# Designing a minibinder for bacterial ribosomal protein uS9

The target is the bacterial small ribosomal subunit protein uS9.

Target sequence: MATQKYFYGTGKRKSAIARVRLYSGNKPGGVTVNGKPLQEAIPVEIWQKSATRPLEILEISDNVSIVAKTHGGGISGQADALSLGISRALIKMDPAFRKKLKTKGLLTRDSRVKESKKYGLKRARKAQQFTKR

Starting minibinder sequence: MTEKEKKLIKLREVIAKITALMERNEPIKEDAQDLEHIANDIEDNIEEGDDNDELIEQLDVLAEEVKDPEVIKLAKELIKIAQ

Computed backbone of the complex, before any changes:
């Protein structure tokens, strides 16, 4: 088998970009960035914690594996981009995670645009309920 | 044919191009795989009636990161369909 299924998420913080593949299931936890363990790719503990905060908040660090590519910016920006990318991938895995991640500020620097657009589309498919005069 | 059905037909044509690209070109296979995942998520959102705004942002990032012109072109086609 060439690849496992994964959930994809992207994060961006100014010029820092993270492209995240999240694998769930029978694999032990771990975060690999650019082919290296997180601790080597981001050798500052506070930014390691920042990057993995979505996993810690949901208490699923041992149940998922993260493989990510990062580019651009500094290490702190890459950590923020990773956090957003991981959060977005987690929501693809389970949409119920969105509320907790949003409440902890992990989905946004500017979340109001995303929320209002998502809310608006949900009503488009009920036009026939409208039509009793 | 509904607008939803028209979008899905165009989307599936683009997905087929992405799949063919993955089969022919090892150096960009990873980028094409990520593009395919976004395209599949767009398909799901169109079928469910959900918006694609977050996925469009992810396509913009991918197009900025990728060097191959064909992957960039397909990402831009997906943006047009997803709007």
């Amino acid at each position: 088998m060439a690849t496992q299924k994964y959930f994809y998420g992207t994060g961006k913080r100014k010029s820092a970009i993270a492209r995240v593949r999240l694998y769930s299931g029978n694999k032990p936890g771990g975060v690999t960035v650019n082919g290296k363990p997180l601790q080597e790719a981001i050798p500052v503990e506070i930014w390691q914690k920042s990057a993995t905060r979505p996993l810690e908040i949901l208490e699923i660090s041992d149940n998922v594996s993260i493989v990510a590519k990062t580019h651009g910016g500094g290490i702190s920006g890459q950590a923020d981009a990773l956090s957003l990318g991981i959060s977005r991938a987690l929501i693809k895995m389970d949409p119920a995670f969105r509320k907790k991640l949003k409440t902890k500020g992990l989905l946004t620097r500017d979340s109001r645009v995303k929320e209002s657009k998502k809310y608006g589309l949900k009503r488009a498919r009920k036009a026939q309920q409208f039509t009793k005069r | 044919m509904t607008e939803k059905e028209k979008k899905l037909i165009k989307l599936r044509e683009v997905i087929a191009k992405i799949t063919a690209l993955m089969e022919r070109n090892e150096p960009i296979k990873e980028d094409a795989q990520d593009l395919e995942h976004i395209a599949n998520d767009i398909e799901d959102n169109i079928e469910e009636g959900d918006d694609n705004d977050e996925l469009i942002e992810q396509l913009d990032v991918l197009a900025e990161e990728v060097k191959d012109p064909e992957v960039i072109k397909l990402a831009k086609e997906l943006i047009k369909i997803a709007q």

Every structure and every effect on binding described here comes from computer prediction, not from measurement.

## 1. Glu54Gln

What happens when Glu54, on the binder's third helix, becomes glutamine? The variant scores below the starting design, which remains the running best. Glu54 lies against the target's Arg88 and forms a salt bridge with it, whereas Gln54 only grazes Arg88 and Arg98, and the binder shifts position. The two side chains are similar in shape, so the negative charge is probably what matters.

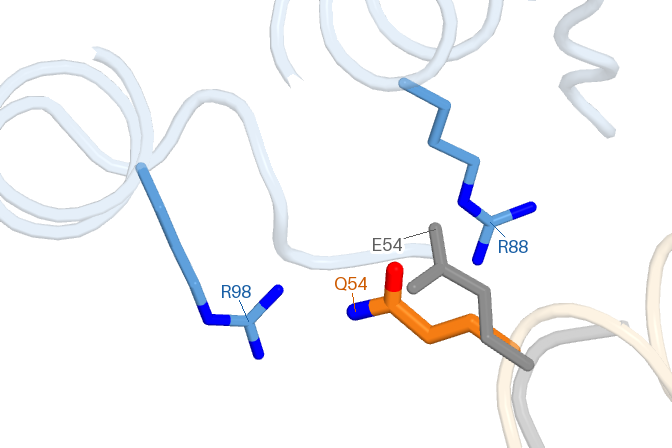
Glu54Gln beside the target's Arg88 and Arg98, with the old side chain in gray, the new one in orange and target residues in blue. Only one of the repeated predictions is pictured each time, with dashes for its possible hydrogen bonds; the discussion ignores those that don't recur across predictions.

## 2. His37Asn

How does the design fare with asparagine in place of His37, on the second helix? Predicted binding is stronger, and His37Asn is carried into a new running best. The histidine rests on and hydrogen-bonds to Tyr6, in a target loop. As the binder shifts, Asn37 instead bonds to the backbone of Tyr6 and leans on Tyr8 in the adjoining strand. A compact amide may be better placed to reach that backbone.

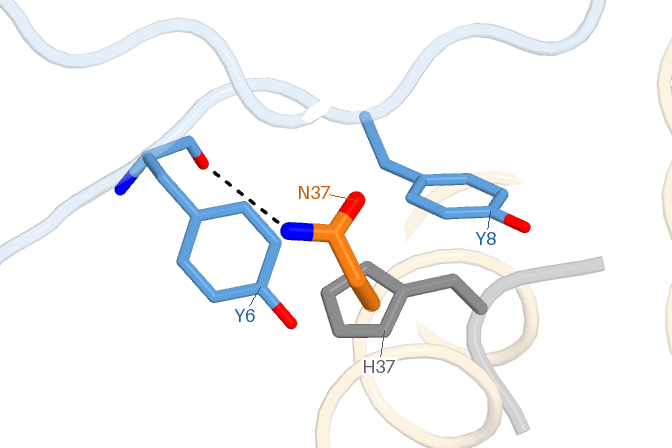
His37Asn with the target's Tyr6 and Tyr8.

## 3. Lys29Phe

What does a phenylalanine do in place of Lys29, also on the second helix? This variant scores far below the running best. The lysine has no consistent contact with the target. Phe29 settles against the target's Thr3, while the binder's Val61 loses touch with the target's Ile17. That exchange does not readily explain so large a drop, but it shows that a new contact need not be a gain.

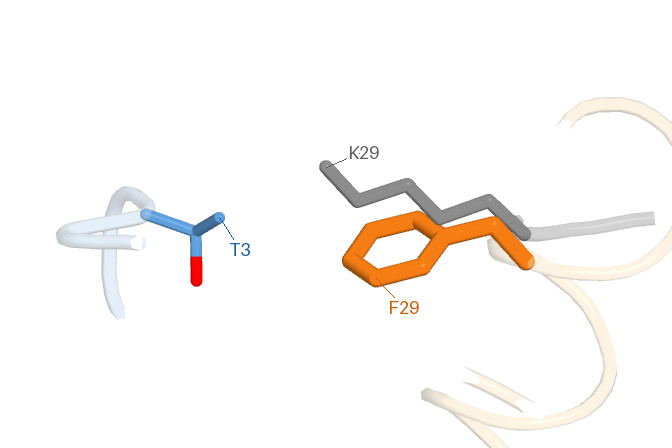
Lys29Phe with the target's Thr3.

## 4. Glu57Arg

Suppose Glu57, on the third helix, becomes arginine: what follows? The variant underperforms badly in silico. Glu57 forms a salt bridge with Arg88 on a target helix, and with Arg57 the complex can no longer be modelled reliably. The likely cause is the loss of that pairing, perhaps compounded by setting one arginine opposite another.

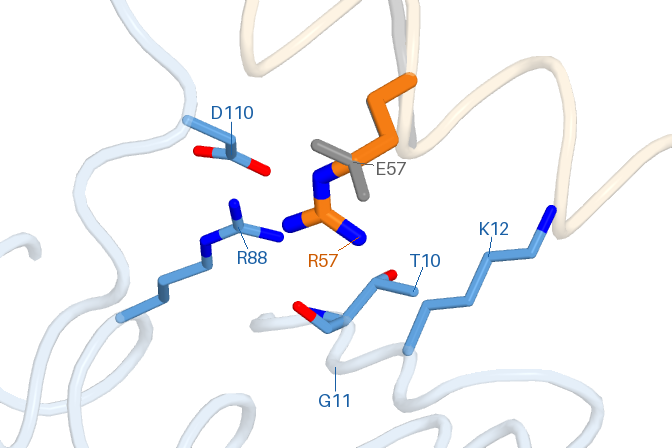
Glu57Arg, overlaid on the earlier design's pose, with the target's Thr10, Lys12 and Arg88 among the residues drawn.

## 5. Glu54Lys

What about lysine at binder position 54? Predicted binding is much weaker. In the running best, Glu54 rests against the target's Arg88 and forms salt bridges with it and with Arg98. The lysine variant yields no trustworthy placement on the target. Like glutamine, lysine gives up the negative charge, and its positive charge probably adds repulsion from these arginines.

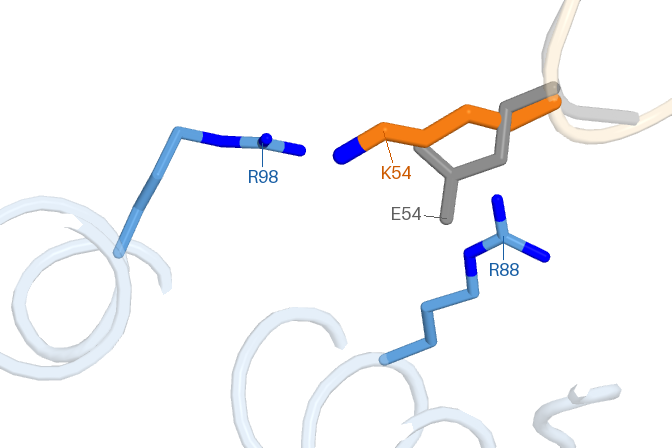
Glu54Lys, overlaid on the earlier design's pose, with the target's Arg88 and Arg98.

## 6. Glu65Lys

Farther along the third helix, what is the effect of Glu65Lys? It scores well below the running best. Glu65 lies across the target's strand residues Ile17, Arg19 and His71 and hydrogen-bonds to the histidine. With Lys65, the binder's position becomes uncertain. Lysine has a carbon chain to pack with, but its tip cannot accept a hydrogen bond and is presumably unwelcome near Arg19.

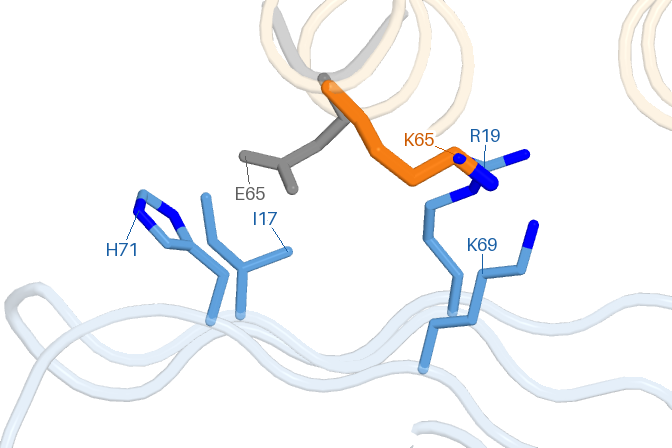
Glu65Lys, overlaid on the earlier design's pose, with the target's Ile17, Arg19, Lys69 and His71.

## 7. Glu30Lys

How does the same mutation play out at Glu30, on the second helix? The variant underperforms the running best by a wide margin in silico. Glu30 hydrogen-bonds to the target's Arg21 through its own backbone and pairs its side chain with the target's Lys69. No dependable complex is predicted for Lys30. Any residue here keeps its backbone carbonyl, so suspicion falls on the charge reversal beside Lys69.

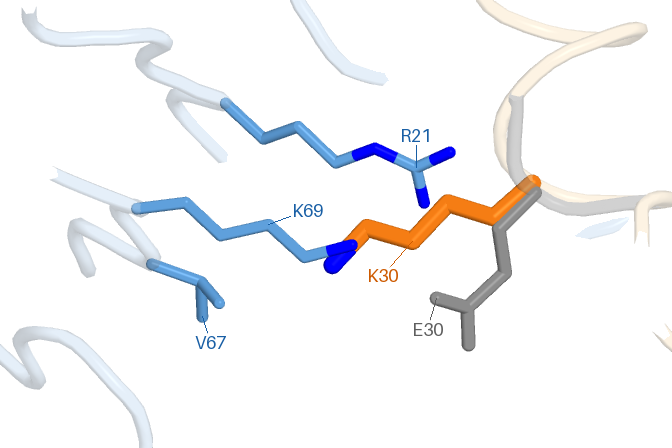
Glu30Lys, overlaid on the earlier design's pose, with the target's Arg21, Val67 and Lys69.

## 8. Asp34Leu

What comes of replacing Asp34, one turn along that helix, with leucine? Predicted binding falls sharply. Asp34 is richly connected to the target: it hydrogen-bonds to Tyr6 through both backbone and side chain, sits against Tyr8, and forms salt bridges with Arg19 and Arg21. The leucine variant cannot be placed with confidence. Leucine branches much as aspartate does, but a hydrocarbon probably leaves this polar cluster without a partner.

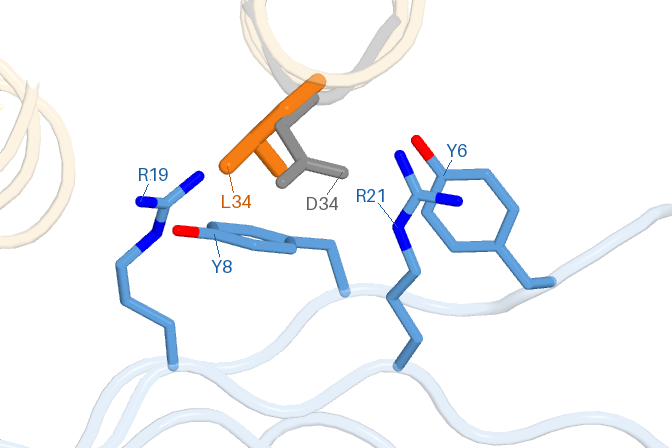
Asp34Leu, overlaid on the earlier design's pose, with the target's Tyr6, Tyr8, Arg19 and Arg21.

## 9. Asp34Ser

And what does serine, small and polar, do at position 34? It too scores far below the running best, and again the predicted arrangement is unreliable. A hydroxyl can hydrogen-bond, but it cannot replace the salt bridges from Asp34 to the target's Arg19 and Arg21. Taken together, leucine and serine suggest that this site needs the carboxylate itself.

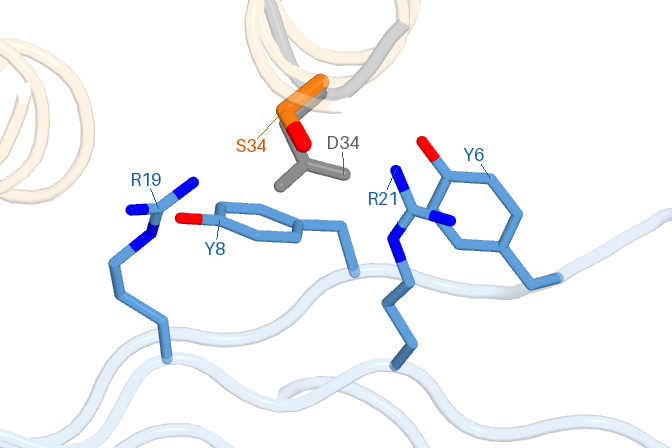
Asp34Ser, overlaid on the earlier design's pose, with the target's Tyr6, Tyr8, Arg19 and Arg21.

## 10. Leu62Tyr

What changes when Leu62, on the third helix, becomes tyrosine? Predicted binding is weaker. In the running best, Leu62 only brushes the target's Tyr8 and Arg19, and Tyr62 does no more than that. The larger ring gains no firm hold, though the contacts do not reveal why it does worse.

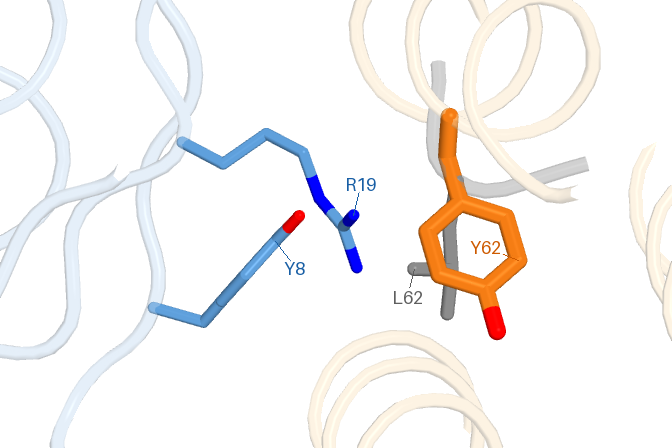
Leu62Tyr with the target's Tyr8 and Arg19.

## 11. Glu54Arg

Where does arginine at binder position 54 leave the design? The variant scores far below the running best. Glu54 pairs with the target's Arg88 and Arg98, while Arg54 leaves the binder with no well-defined position. Glutamine, lysine and arginine all do worse than glutamate here, which fits a site that favors negative charge and probably repels positive charge.

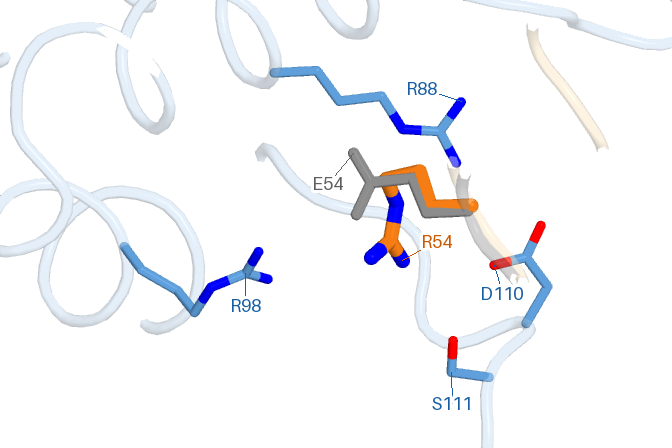
Glu54Arg, overlaid on the earlier design's pose, with the target's Arg88, Arg98, Asp110 and Ser111.

## 12. Glu30Gln

How does the binder respond to glutamine at position 30? It underperforms heavily in silico. The salt bridge from Glu30 to the target's Lys69 disappears, along with the backbone hydrogen bond to Arg21. The binder moves, and Gln30 bonds instead to the target's Tyr23 and, through its backbone, to Tyr6. Since both a neutral and a positive residue do so poorly, the acid probably helps hold this helix in register.

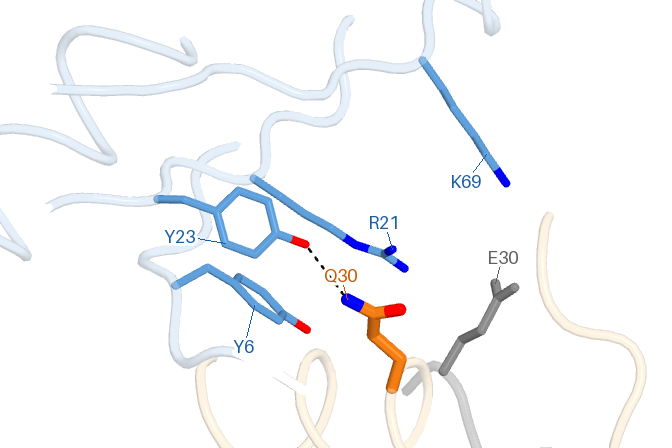
Glu30Gln with the target's Tyr6, Arg21, Tyr23 and Lys69.

## 13. Asn37Trp

What if the binder's Asn37 becomes tryptophan? Predicted binding is far weaker. Asn37 hydrogen-bonds to the backbone of the target's Tyr6 and nestles against Tyr8, whereas the tryptophan variant gives no convincing complex. Nearby tyrosines might seem to invite an aromatic partner, but asparagine does best, histidine next and tryptophan worst. That order suggests a site suited to a small polar group.

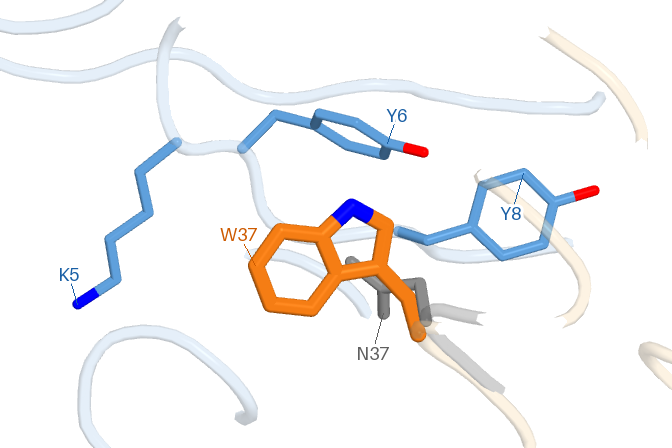
Asn37Trp, overlaid on the earlier design's pose, with the target's Lys5, Tyr6 and Tyr8.

## 14. Gln58Asp

What does aspartate do in place of Gln58, on the third helix? The variant outperforms the running best in silico and replaces it, carrying both His37Asn and Gln58Asp forward. Gln58 simply rests against the target's Thr10. Asp58 keeps that contact, hydrogen-bonds to the side chain and backbone of Thr10, and forms a salt bridge with the target's Lys92. The short carboxylate appears well suited to linking the target's strand and helix.

Other contacts change too. The binder's Glu64 gains a salt bridge with the target's Lys12, while its Glu54 loses the one with Arg88. The binder's Asp41 and Val61 also stop packing against the target's Lys92 and Ile17, respectively. The improvement is the net result of this rearrangement.

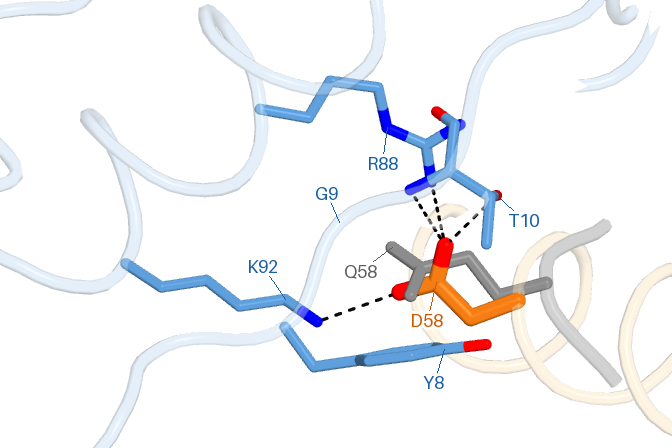
Gln58Asp with the target's Tyr8, Gly9, Thr10, Arg88 and Lys92.

## 15. Gln33Glu

What is the result of turning Gln33, on the second helix, into glutamate? It scores about level with the running best, so Gln33 stays. Either residue hydrogen-bonds through its backbone to the target's Tyr6, and the glutamine's hydrogen bond to Arg21 becomes a salt bridge. The extra charge may add little because the binder's Asp34 already pairs with that arginine.

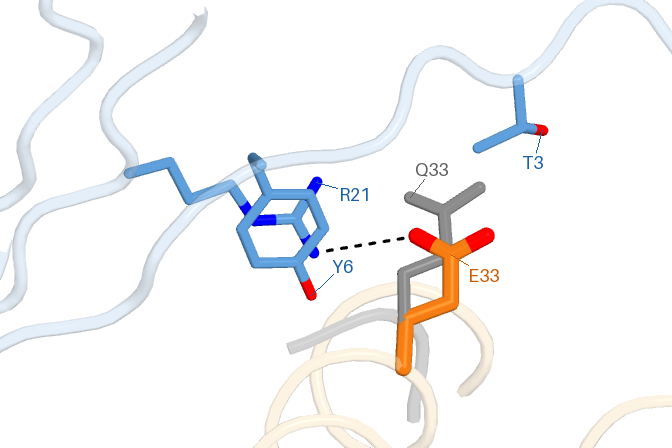
Gln33Glu with the target's Thr3, Tyr6 and Arg21.

## 16. Thr2Ser

What does Thr2Ser, in the loop at the binder's N-terminus, do to the design? Predicted binding is essentially unchanged, and the mutation is not kept. Neither threonine nor serine makes lasting contact with the target. The binder's Val61 picks up a contact with the target's Arg19, with no evident benefit. A conservative change away from the interface seems to matter little.

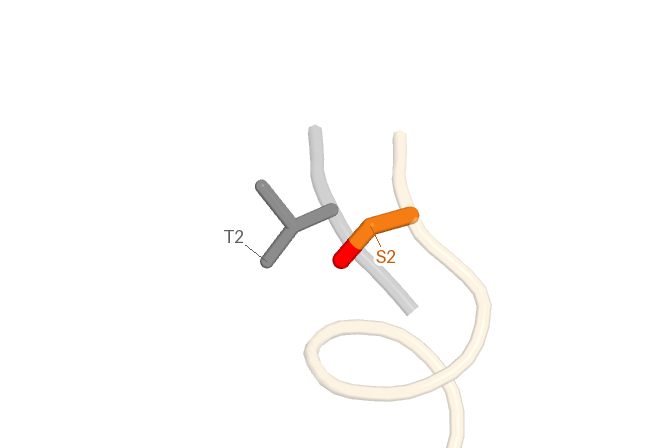
Thr2Ser, with no target residue near enough to be drawn.

## 17. Glu57Trp

How does tryptophan fare at binder position 57? The variant scores far below the running best. Trp57 lies against the target's Arg88 where Glu57 forms a salt bridge, and the binder's Asp41 also loses its salt bridge with the target's Lys92. An aromatic ring can pair favorably with arginine, but here it appears a poor substitute. Like Glu57Arg, this mutation trades the acid for a bulkier side chain, so both charge and size may count.

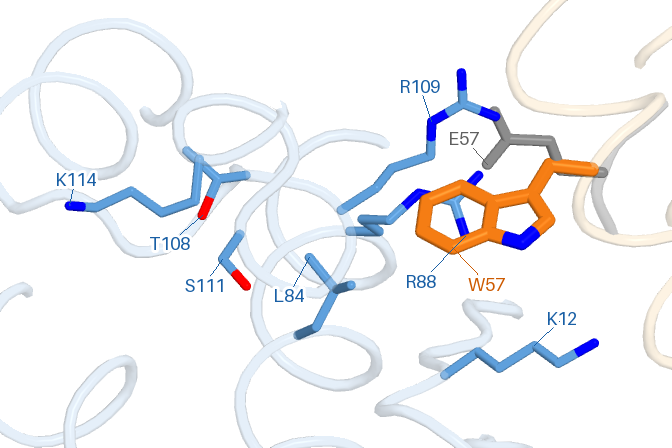
Glu57Trp with the target's Lys12, Leu84 and Arg88 among the residues drawn.

## What uS9 wants from a binder

The best design overall carries His37Asn and Gln58Asp. It scores far above the starting design, and its interface is predicted with confidence.

Final sequence: MTEKEKKLIKLREVIAKITALMERNEPIKEDAQDLENIANDIEDNIEEGDDNDELIEDLDVLAEEVKDPEVIKLAKELIKIAQ

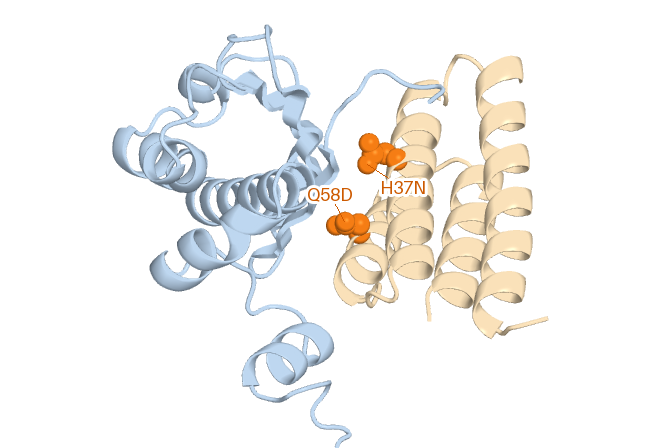
The whole final complex, with the target in pale blue, the binder in pale orange and the side chains that differ from the start as orange spheres.

The predictions favor a binder that presents acidic side chains to the target's arginines and lysines. On the binder's second helix, they call for aspartate at 34, facing the target's Arg19 and Arg21, and glutamate at 30, facing Lys69. Position 37 does best with a small amide that reaches the backbone of the target's Tyr6, while 33 accepts either glutamine or glutamate.

On the third helix, the predictions favor glutamates at 54 and 57, opposite the target's Arg98 and Arg88, and aspartate at 58, joining Thr10 and Lys92. They also favor keeping Glu65, which lies against the target's Ile17 and Arg19 and bonds to His71. The binder's Asp31, Asp41 and Glu64 add salt bridges, and its Ile38 and Val61 supply nonpolar packing, although none of these is tested by mutation.

The changes to avoid, by these predictions, are reversing the charge at 30, 54, 57 or 65, removing it at 30, 34, 54 or 57, and introducing aromatic bulk at 29, 37, 57 or 62. Extra acid does not automatically help: the modelled gains come from short polar side chains that reach the target's backbone and fit the groups around it.